The target is a gamma-glutamylcyclotransferase family protein: MTSDLLFVYGTLMRGFDHPMAKLLAGNADFLAEAQCRGRLYLVKHYPGLVRSDDAADIVHGELFRLRARDAMLDEFDMYEACGEGFPPPTEYVREMLPVRLADGSISEAWTYLYNWPVTDLPRIASGRFLEH

The starting binder is a nanobody, numbered sequentially along its chain: QVQLQESGGGLVQAGGSLRLSCAASGYTVSTNVNAWYRQAPGKEREFVAAINFLGLTTYADSVKGRFTISRDNAKNTVYLQMNSLKPEDTAVYYCAAFGPPSQGGEDYWGQGTQVTVSS

Co-folded model of the target and the binder:
């Protein structure tokens, strides 16, 4: 049932010097830039993605295929402090999200979605963390 | 109070080996991502290696196959075994710890230890 694709939209993208970004870059295959239907908010130095049904709401990110899927997702879950062993409601949750590639194709990918209220957070209206 | 204390640096000839240690106090190494970075004079600090919460490791391309990061949970210590050293490995080596940001985790850095590789 589980996809080996991960969509990232923040500090895990290529070029960041953080060891979790290095884990991703070194242990997964970059497939493409991709986008999803959603809104992006600035949480602190890192962003949060919230789902949206509005066709105008687009978030841009990167799609990877994980080589050691379960081990890498377990490491990312520990880093995002979500999933088994973390009392809900966690700040992030890992969910499957449809993402669109440049060729128009849709893939289902794991994504860490922001799970706390966003009413007091600045929106990154461009949907692009690197341009905020 | 979190402290990271590096040791094991020094002068070594090219082709030689060193093992760096990073003794941690004030936190448990297995509940953080532990990493080594290095900084040569006049250059920006660069990533060397990391060992993650559950033991997955990551290396910079320039050190793959020569360096090994590991940890000893009983001693609360992180290691960097450096083999086949080259003059371009000369740098101050820093250990660092990275906690989960959403749980108030902070980044911690050691003071650094000098590694000098002579040709």
């Amino acid at each position: 049932m589980t996809s080996d694709l991960l969509f990232v939209y923040g500090t895990l993208m290529r070029g960041f010097d953080h060891p979790m970004a290095k884990l991703l870059a070194g242990n997964a295959d970059f497939l493409a830039e991709a986008q999803c239907r959603g809104r992006l908010y600035l949480v602190k130095h890192y962003p949060g993605l919230v789902r949206s049904d509005d066709a105008a709401d687009i978030v841009h990110g990167e799609l990877f295929r994980l080589r050691a899927r379960d081990a890498m997702l377990d490491e990312f879950d520990m880093y995002e402090a979500c999933g088994e062993g973390f009392p809900p409601p966690t700040e992030y949750v890992r969910e499957m999200l449809p993402v669109r590639l440049a060729d128009g194709s849709i893939s289902e990918a794991w994504t860490y979605l922001y799970n706390w209220p966003v009413t007091d957070l600045p929106r990154i209206a461009s949907g692009r963390f690197l341009e905020h | 109070q979190v402290q990271l204390q590096e040791s094991g640096g020094g002068l070594v000839q090219a082709g030689g080996s060193l093992r760096l240690s990073c003794a941690a106090s004030g936190y448990t190494v297995s509940t953080n991502v532990n990493a080594w970075y290095r900084q040569a004079p006049g250059k920006e600090r660069e990533f060397v290696a990391a060992i993650n919460f559950l033991g997955l490791t990551t290396y910079a391309d320039s050190v793959k196959g020569r360096f090994t990061i590991s940890r000893d949970n009983a001693k609360n210590t992180v290691y960097l075994q450096m083999n086949s050293l080259k003059p371009e490995d000369t740098a101050v080596y820093y250990c660092a710890a990275f906690g989960p940001p959403s749980q108030g985790g902070e980044d911690y850095w050691g003071q650094g230890t000098q590694v000098t590789v002579s040709s």

Every structure and every change in binding here is a computational prediction, unconfirmed by measurement.

We begin with T58V, P101R and D107E. The binder's T58, in CDR2, rests against target K22 and L23. In CDR3, P101 meets target Y46 and Y79, while D107 has no steady partner. The predicted effect of these mutations on binding is positive, and this variant becomes our reference, the design we build on and compare against.

V58 keeps the same neighbours, and E107 grazes target H18. R101 adds a salt bridge to target E80, packing against Y92 and backbone hydrogen bonds with Y46 and Y79. Elsewhere, binder E106 pairs with target K44, and binder S102 loosens from target E91. The arginine looks influential, but three simultaneous mutations leave the credit open.

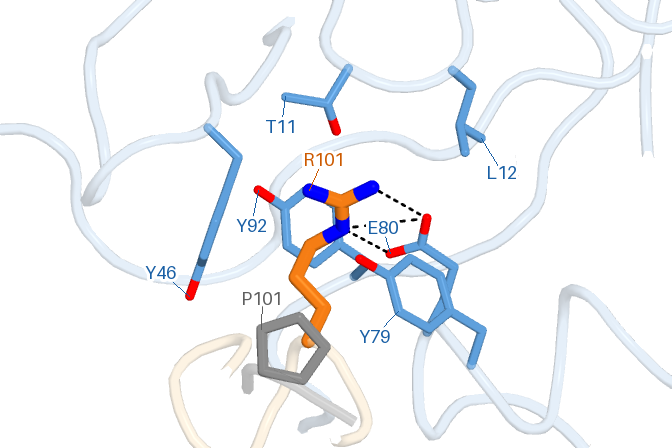
P101R near target Y46, Y79, E80 and Y92, with the old side chain gray, the new one orange and target residues blue. Dashes in these pictures mark polar contacts in a single prediction; the text follows the consensus of the predictions, so the two can differ.

Next come L54V, S102Y and G105Y. Binder L54 lies against target D74, E75 and M78, while S102 and G105 only skim the target. After these mutations, the binder is expected to lose affinity relative to the reference. Neither tyrosine finds a steady partner, V54 hardly reaches the target, and binder G55 and L56 lose their backbone hydrogen bonds to target E75. The shorter, branched valine may unsettle CDR2.

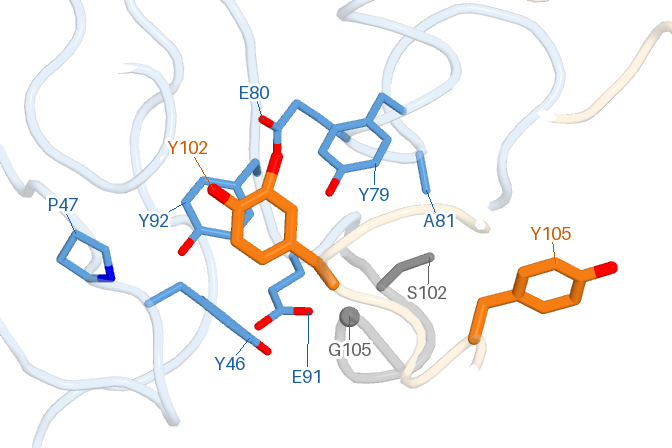
S102Y and G105Y, shown with target Y46, Y79 and E91.

Now take V58L, F98S and G99Y. Binder V58 contacts target K22 and L23, F98 covers target H18 and P19, and G99 brushes target Y79. This combination tends to worsen predicted binding greatly. The binder cannot be placed on the target with confidence, so there are no contacts to explain the loss.

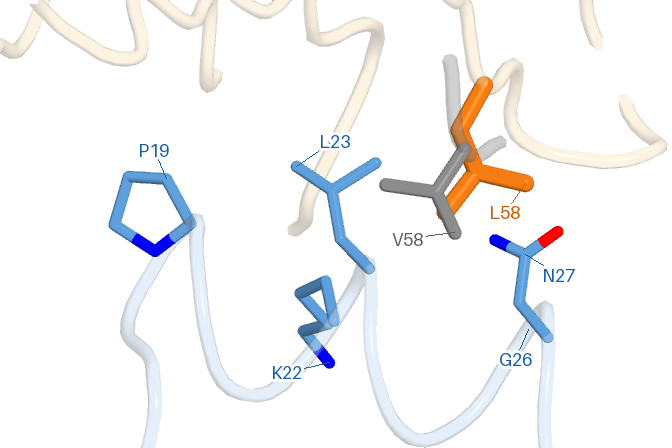
V58L, shown with target K22 and L23.

S102G removes a side chain that lightly touches target Y79, A81 and E91. This variant is about the same as the reference in modelled binding, and we keep the serine. The glycine stays at the fringe, and binder Q103 settles against target A81. The serine hydroxyl apparently contributes little.

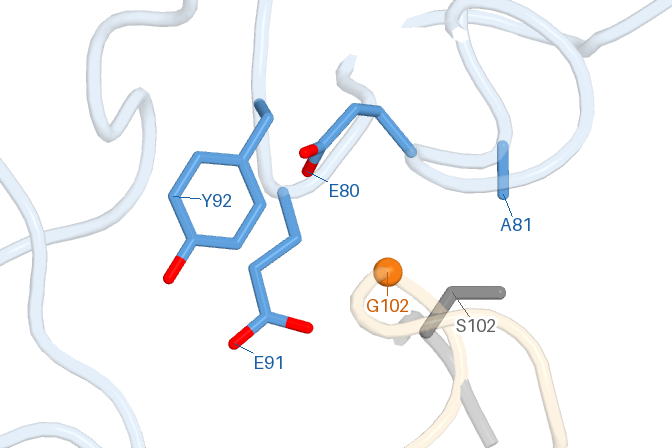
S102G beside target E80, A81, E91 and Y92.

We turn to G55E, F98M and G105R. The backbone of binder G55 hydrogen-bonds to target E75, F98 sits on target H18 and P19, and G105 grazes target H45 and Y46. The computed effect on binding is strongly negative.

M98 keeps both neighbours, and R105 even bonds to target T11 and E80. But E55 loses the hydrogen bond to target E75, and binder G104 and E106 let go of target K44. Putting one acid near another may be costly, though any of the three mutations could contribute. Notice that a new salt bridge guarantees nothing.

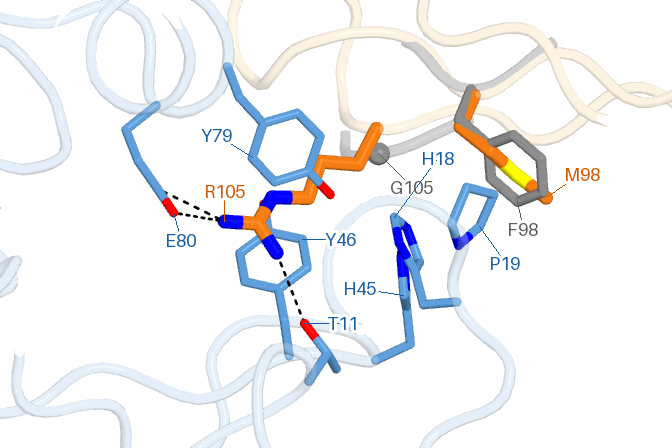
G105R and F98M with target T11, H18, P19 and E80.

What about N52D, F53T and F98S? Binder N52 touches target M20, L23 and E75, the F53 ring lies on target M78 and Y79, and F98 covers target H18 and P19. After these mutations, the binder shows a predicted loss in affinity. D52 brings a negative charge close to target E75, T53 trades the ring's packing for a hydrogen bond to that glutamate, and S98 makes only faint contact. Repulsion and lost aromatic packing are both plausible causes.

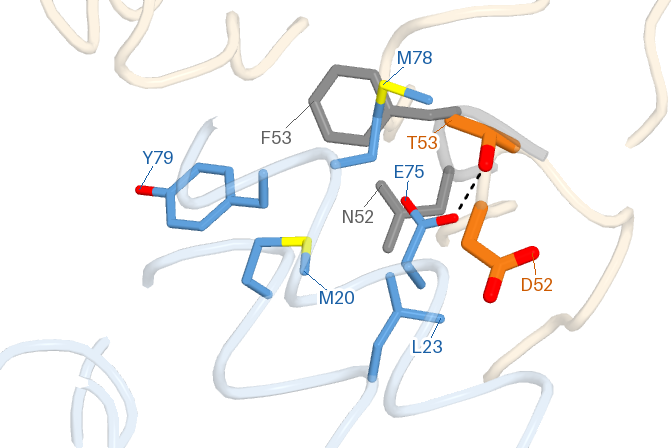
N52D and F53T near target E75, M78 and Y79.

Consider N52G alone, which removes that same asparagine from beside target M20, L23 and E75. It tends to improve predicted binding, and becomes the reference. G52 scarcely reaches the target, and binder E106 loses its salt bridge to target K44, so the contacts don't explain the gain. Perhaps a polar amide fits poorly in this partly hydrophobic spot.

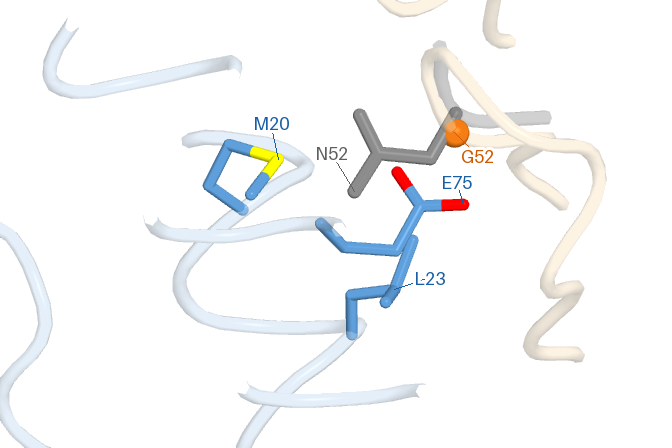
N52G beside target M20, L23 and E75.

P100L replaces a CDR3 proline that skims target M78 and Y79. The P100L variant is predicted to bind much like the reference, and the proline stays. Leucine also comes near target A81 and F86, but all its contacts are light, presumably too light to matter.

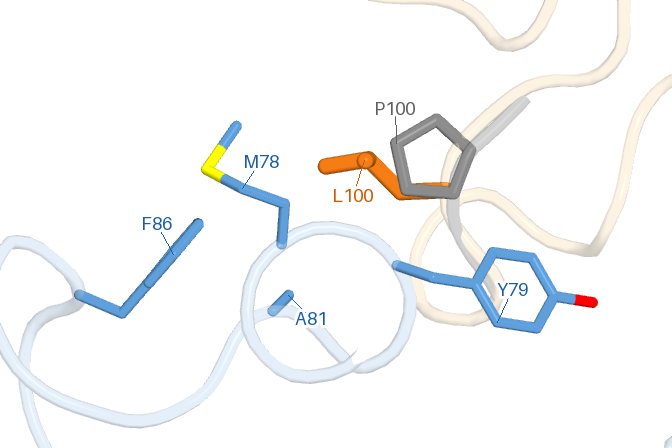
P100L with target M78, Y79, A81 and F86.

Now we combine G52A, G99P and S102G. The old residues make only glancing contacts: G52 with target L23 and E75, G99 with target Y79, and S102 with target Y79, A81 and E91. The modelled effect on binding is positive, and all three mutations enter the reference.

A52 nestles against target E75, and binder P100 now presses on target Y79, while P99 and G102 remain peripheral. A methyl group may fill a small gap, and proline may stiffen CDR3 in a useful shape. S102G alone is neutral, which points to the other two without separating them.

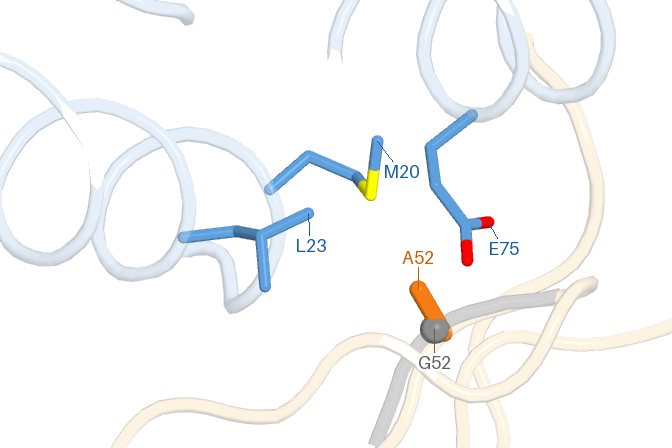
G52A beside target M20, L23 and E75.

R101P restores the starting proline. In the reference, the arginine hydrogen-bonds to target T11 and Y79, pairs with E80 and lies against Y46 and Y92. After R101P, the binder is expected to lose affinity. Proline keeps only the packing with target Y46 and Y79, and binder P100 slips off Y79. This single mutation isolates the arginine's value, which probably comes from its reach, its charge and a backbone NH that proline lacks.

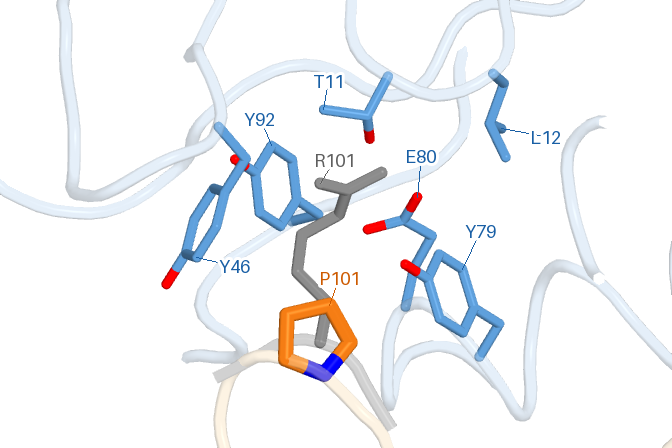
R101P among target T11, Y46, Y79, E80 and Y92.

Consider A52R, T57V and R101I. Binder A52 touches target E75, the T57 backbone bonds to target N27, and R101 holds the network we just described. Together these mutations tend to worsen computed binding sharply.

R52 forms a salt bridge with target E75, but binder L54 and L56 lose contacts, as though the bulk displaces the loop. V57 loses the bond to target N27. I101 keeps the backbone bond with target Y79 but gives up the T11 hydrogen bond and the E80 salt bridge. The damage may well be shared.

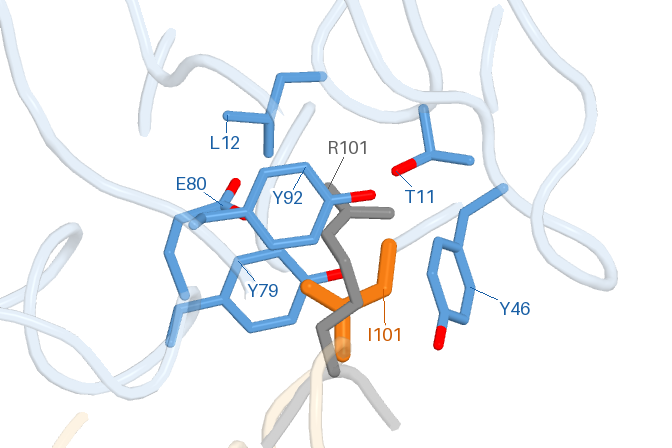
R101I with target T11, Y46, Y79 and E80.

V58T returns threonine to the position facing target K22 and L23. This variant is essentially no different from the reference in predicted binding, so valine stays. Threonine keeps the packing and adds a hydrogen bond to the backbone of target K22. Their similar shapes seem to count for more than their polarity.

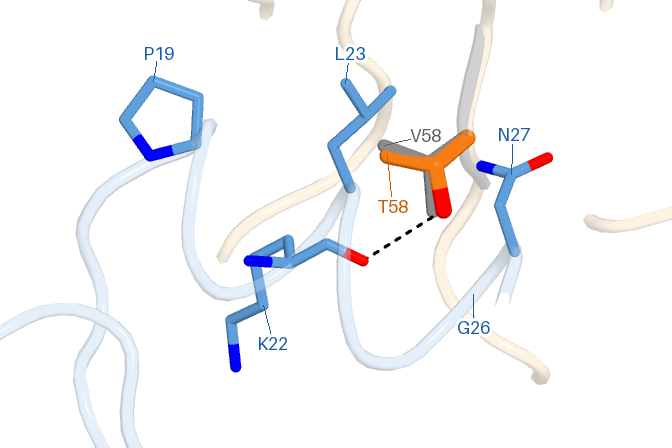
V58T against target K22 and L23.

Next is G105Y alone, at a glycine that now has no steady target contact. The expected effect on binding is neutral, and the reference stands. Tyrosine finds no partner either. That suggests L54V or S102Y accounts for the earlier loss involving this mutation, although the reference differs now.

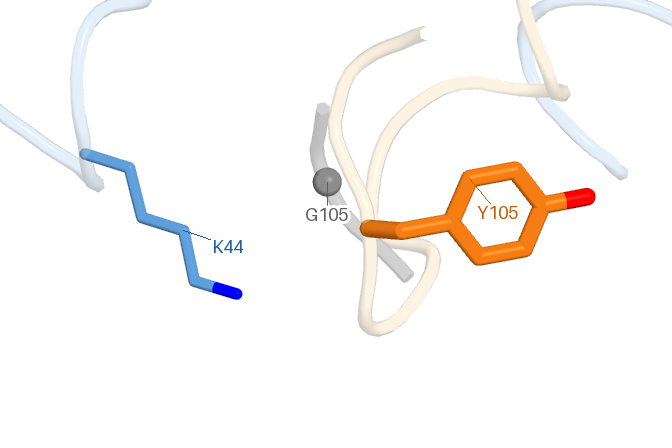
G105Y, shown with target K44.

P99V replaces a proline that only brushes target Y79. After this mutation, the binder shows a modelled loss in affinity. Valine brushes the same residue, so contacts offer no explanation. The proline ring probably helps by restraining the CDR3 backbone.

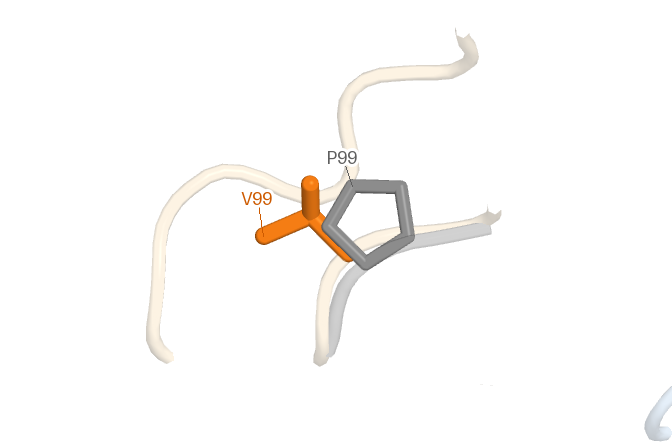
P99V, with no target residue close enough to be drawn.

Consider L54Y, where leucine lies on target D74, E75 and M78 and bonds to E75 through its backbone. The mutation tends to leave predicted binding alone, and leucine stays. Tyrosine preserves all those contacts. Since valine does not, this position seems to need reach more than one particular side chain.

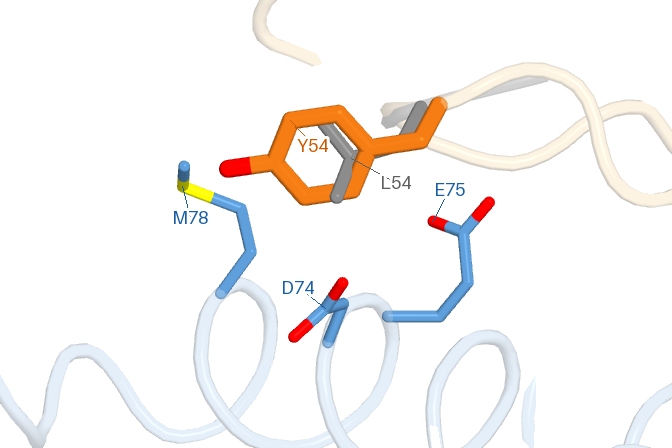
L54Y against target D74, E75 and M78.

The best design overall is therefore the reference established by G52A, G99P and S102G. Relative to the start it carries N52A, T58V, G99P, P101R, S102G and D107E, and it is predicted to bind far better.

Here is its sequence: QVQLQESGGGLVQAGGSLRLSCAASGYTVSTNVNAWYRQAPGKEREFVAAIAFLGLTVYADSVKGRFTISRDNAKNTVYLQMNSLKPEDTAVYYCAAFPPRGQGGEEYWGQGTQVTVSS

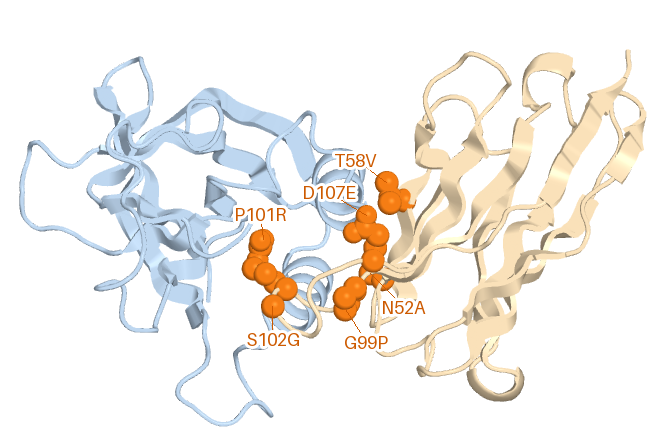
The whole final complex, with the target pale blue, the binder pale orange and side chains that differ from the start as orange spheres.

So what does this target want? The predictions favor arginine at binder position 101, reaching target T11 and E80 among three tyrosines, with proline at 99 probably shaping the loop. They favor a small residue at 52 and an undisturbed CDR2 backbone from F53 to L56, including G55, hydrogen-bonding to target E75. Leucine or tyrosine serves at 54, and valine or threonine at 58.

Around target P19, binder V33, A35, F47 and F98 supply hydrophobic packing, and binder Y37 bonds to the backbone of target D17, though of these only F98 is varied. Keeping the rings at 53 and 98 looks prudent, as does avoiding acids near target E75, bulk at 52 and valine at 54, but those lessons come from combined mutations. The single mutations give the firmest warning: the predictions disfavor proline at 101 and valine at 99.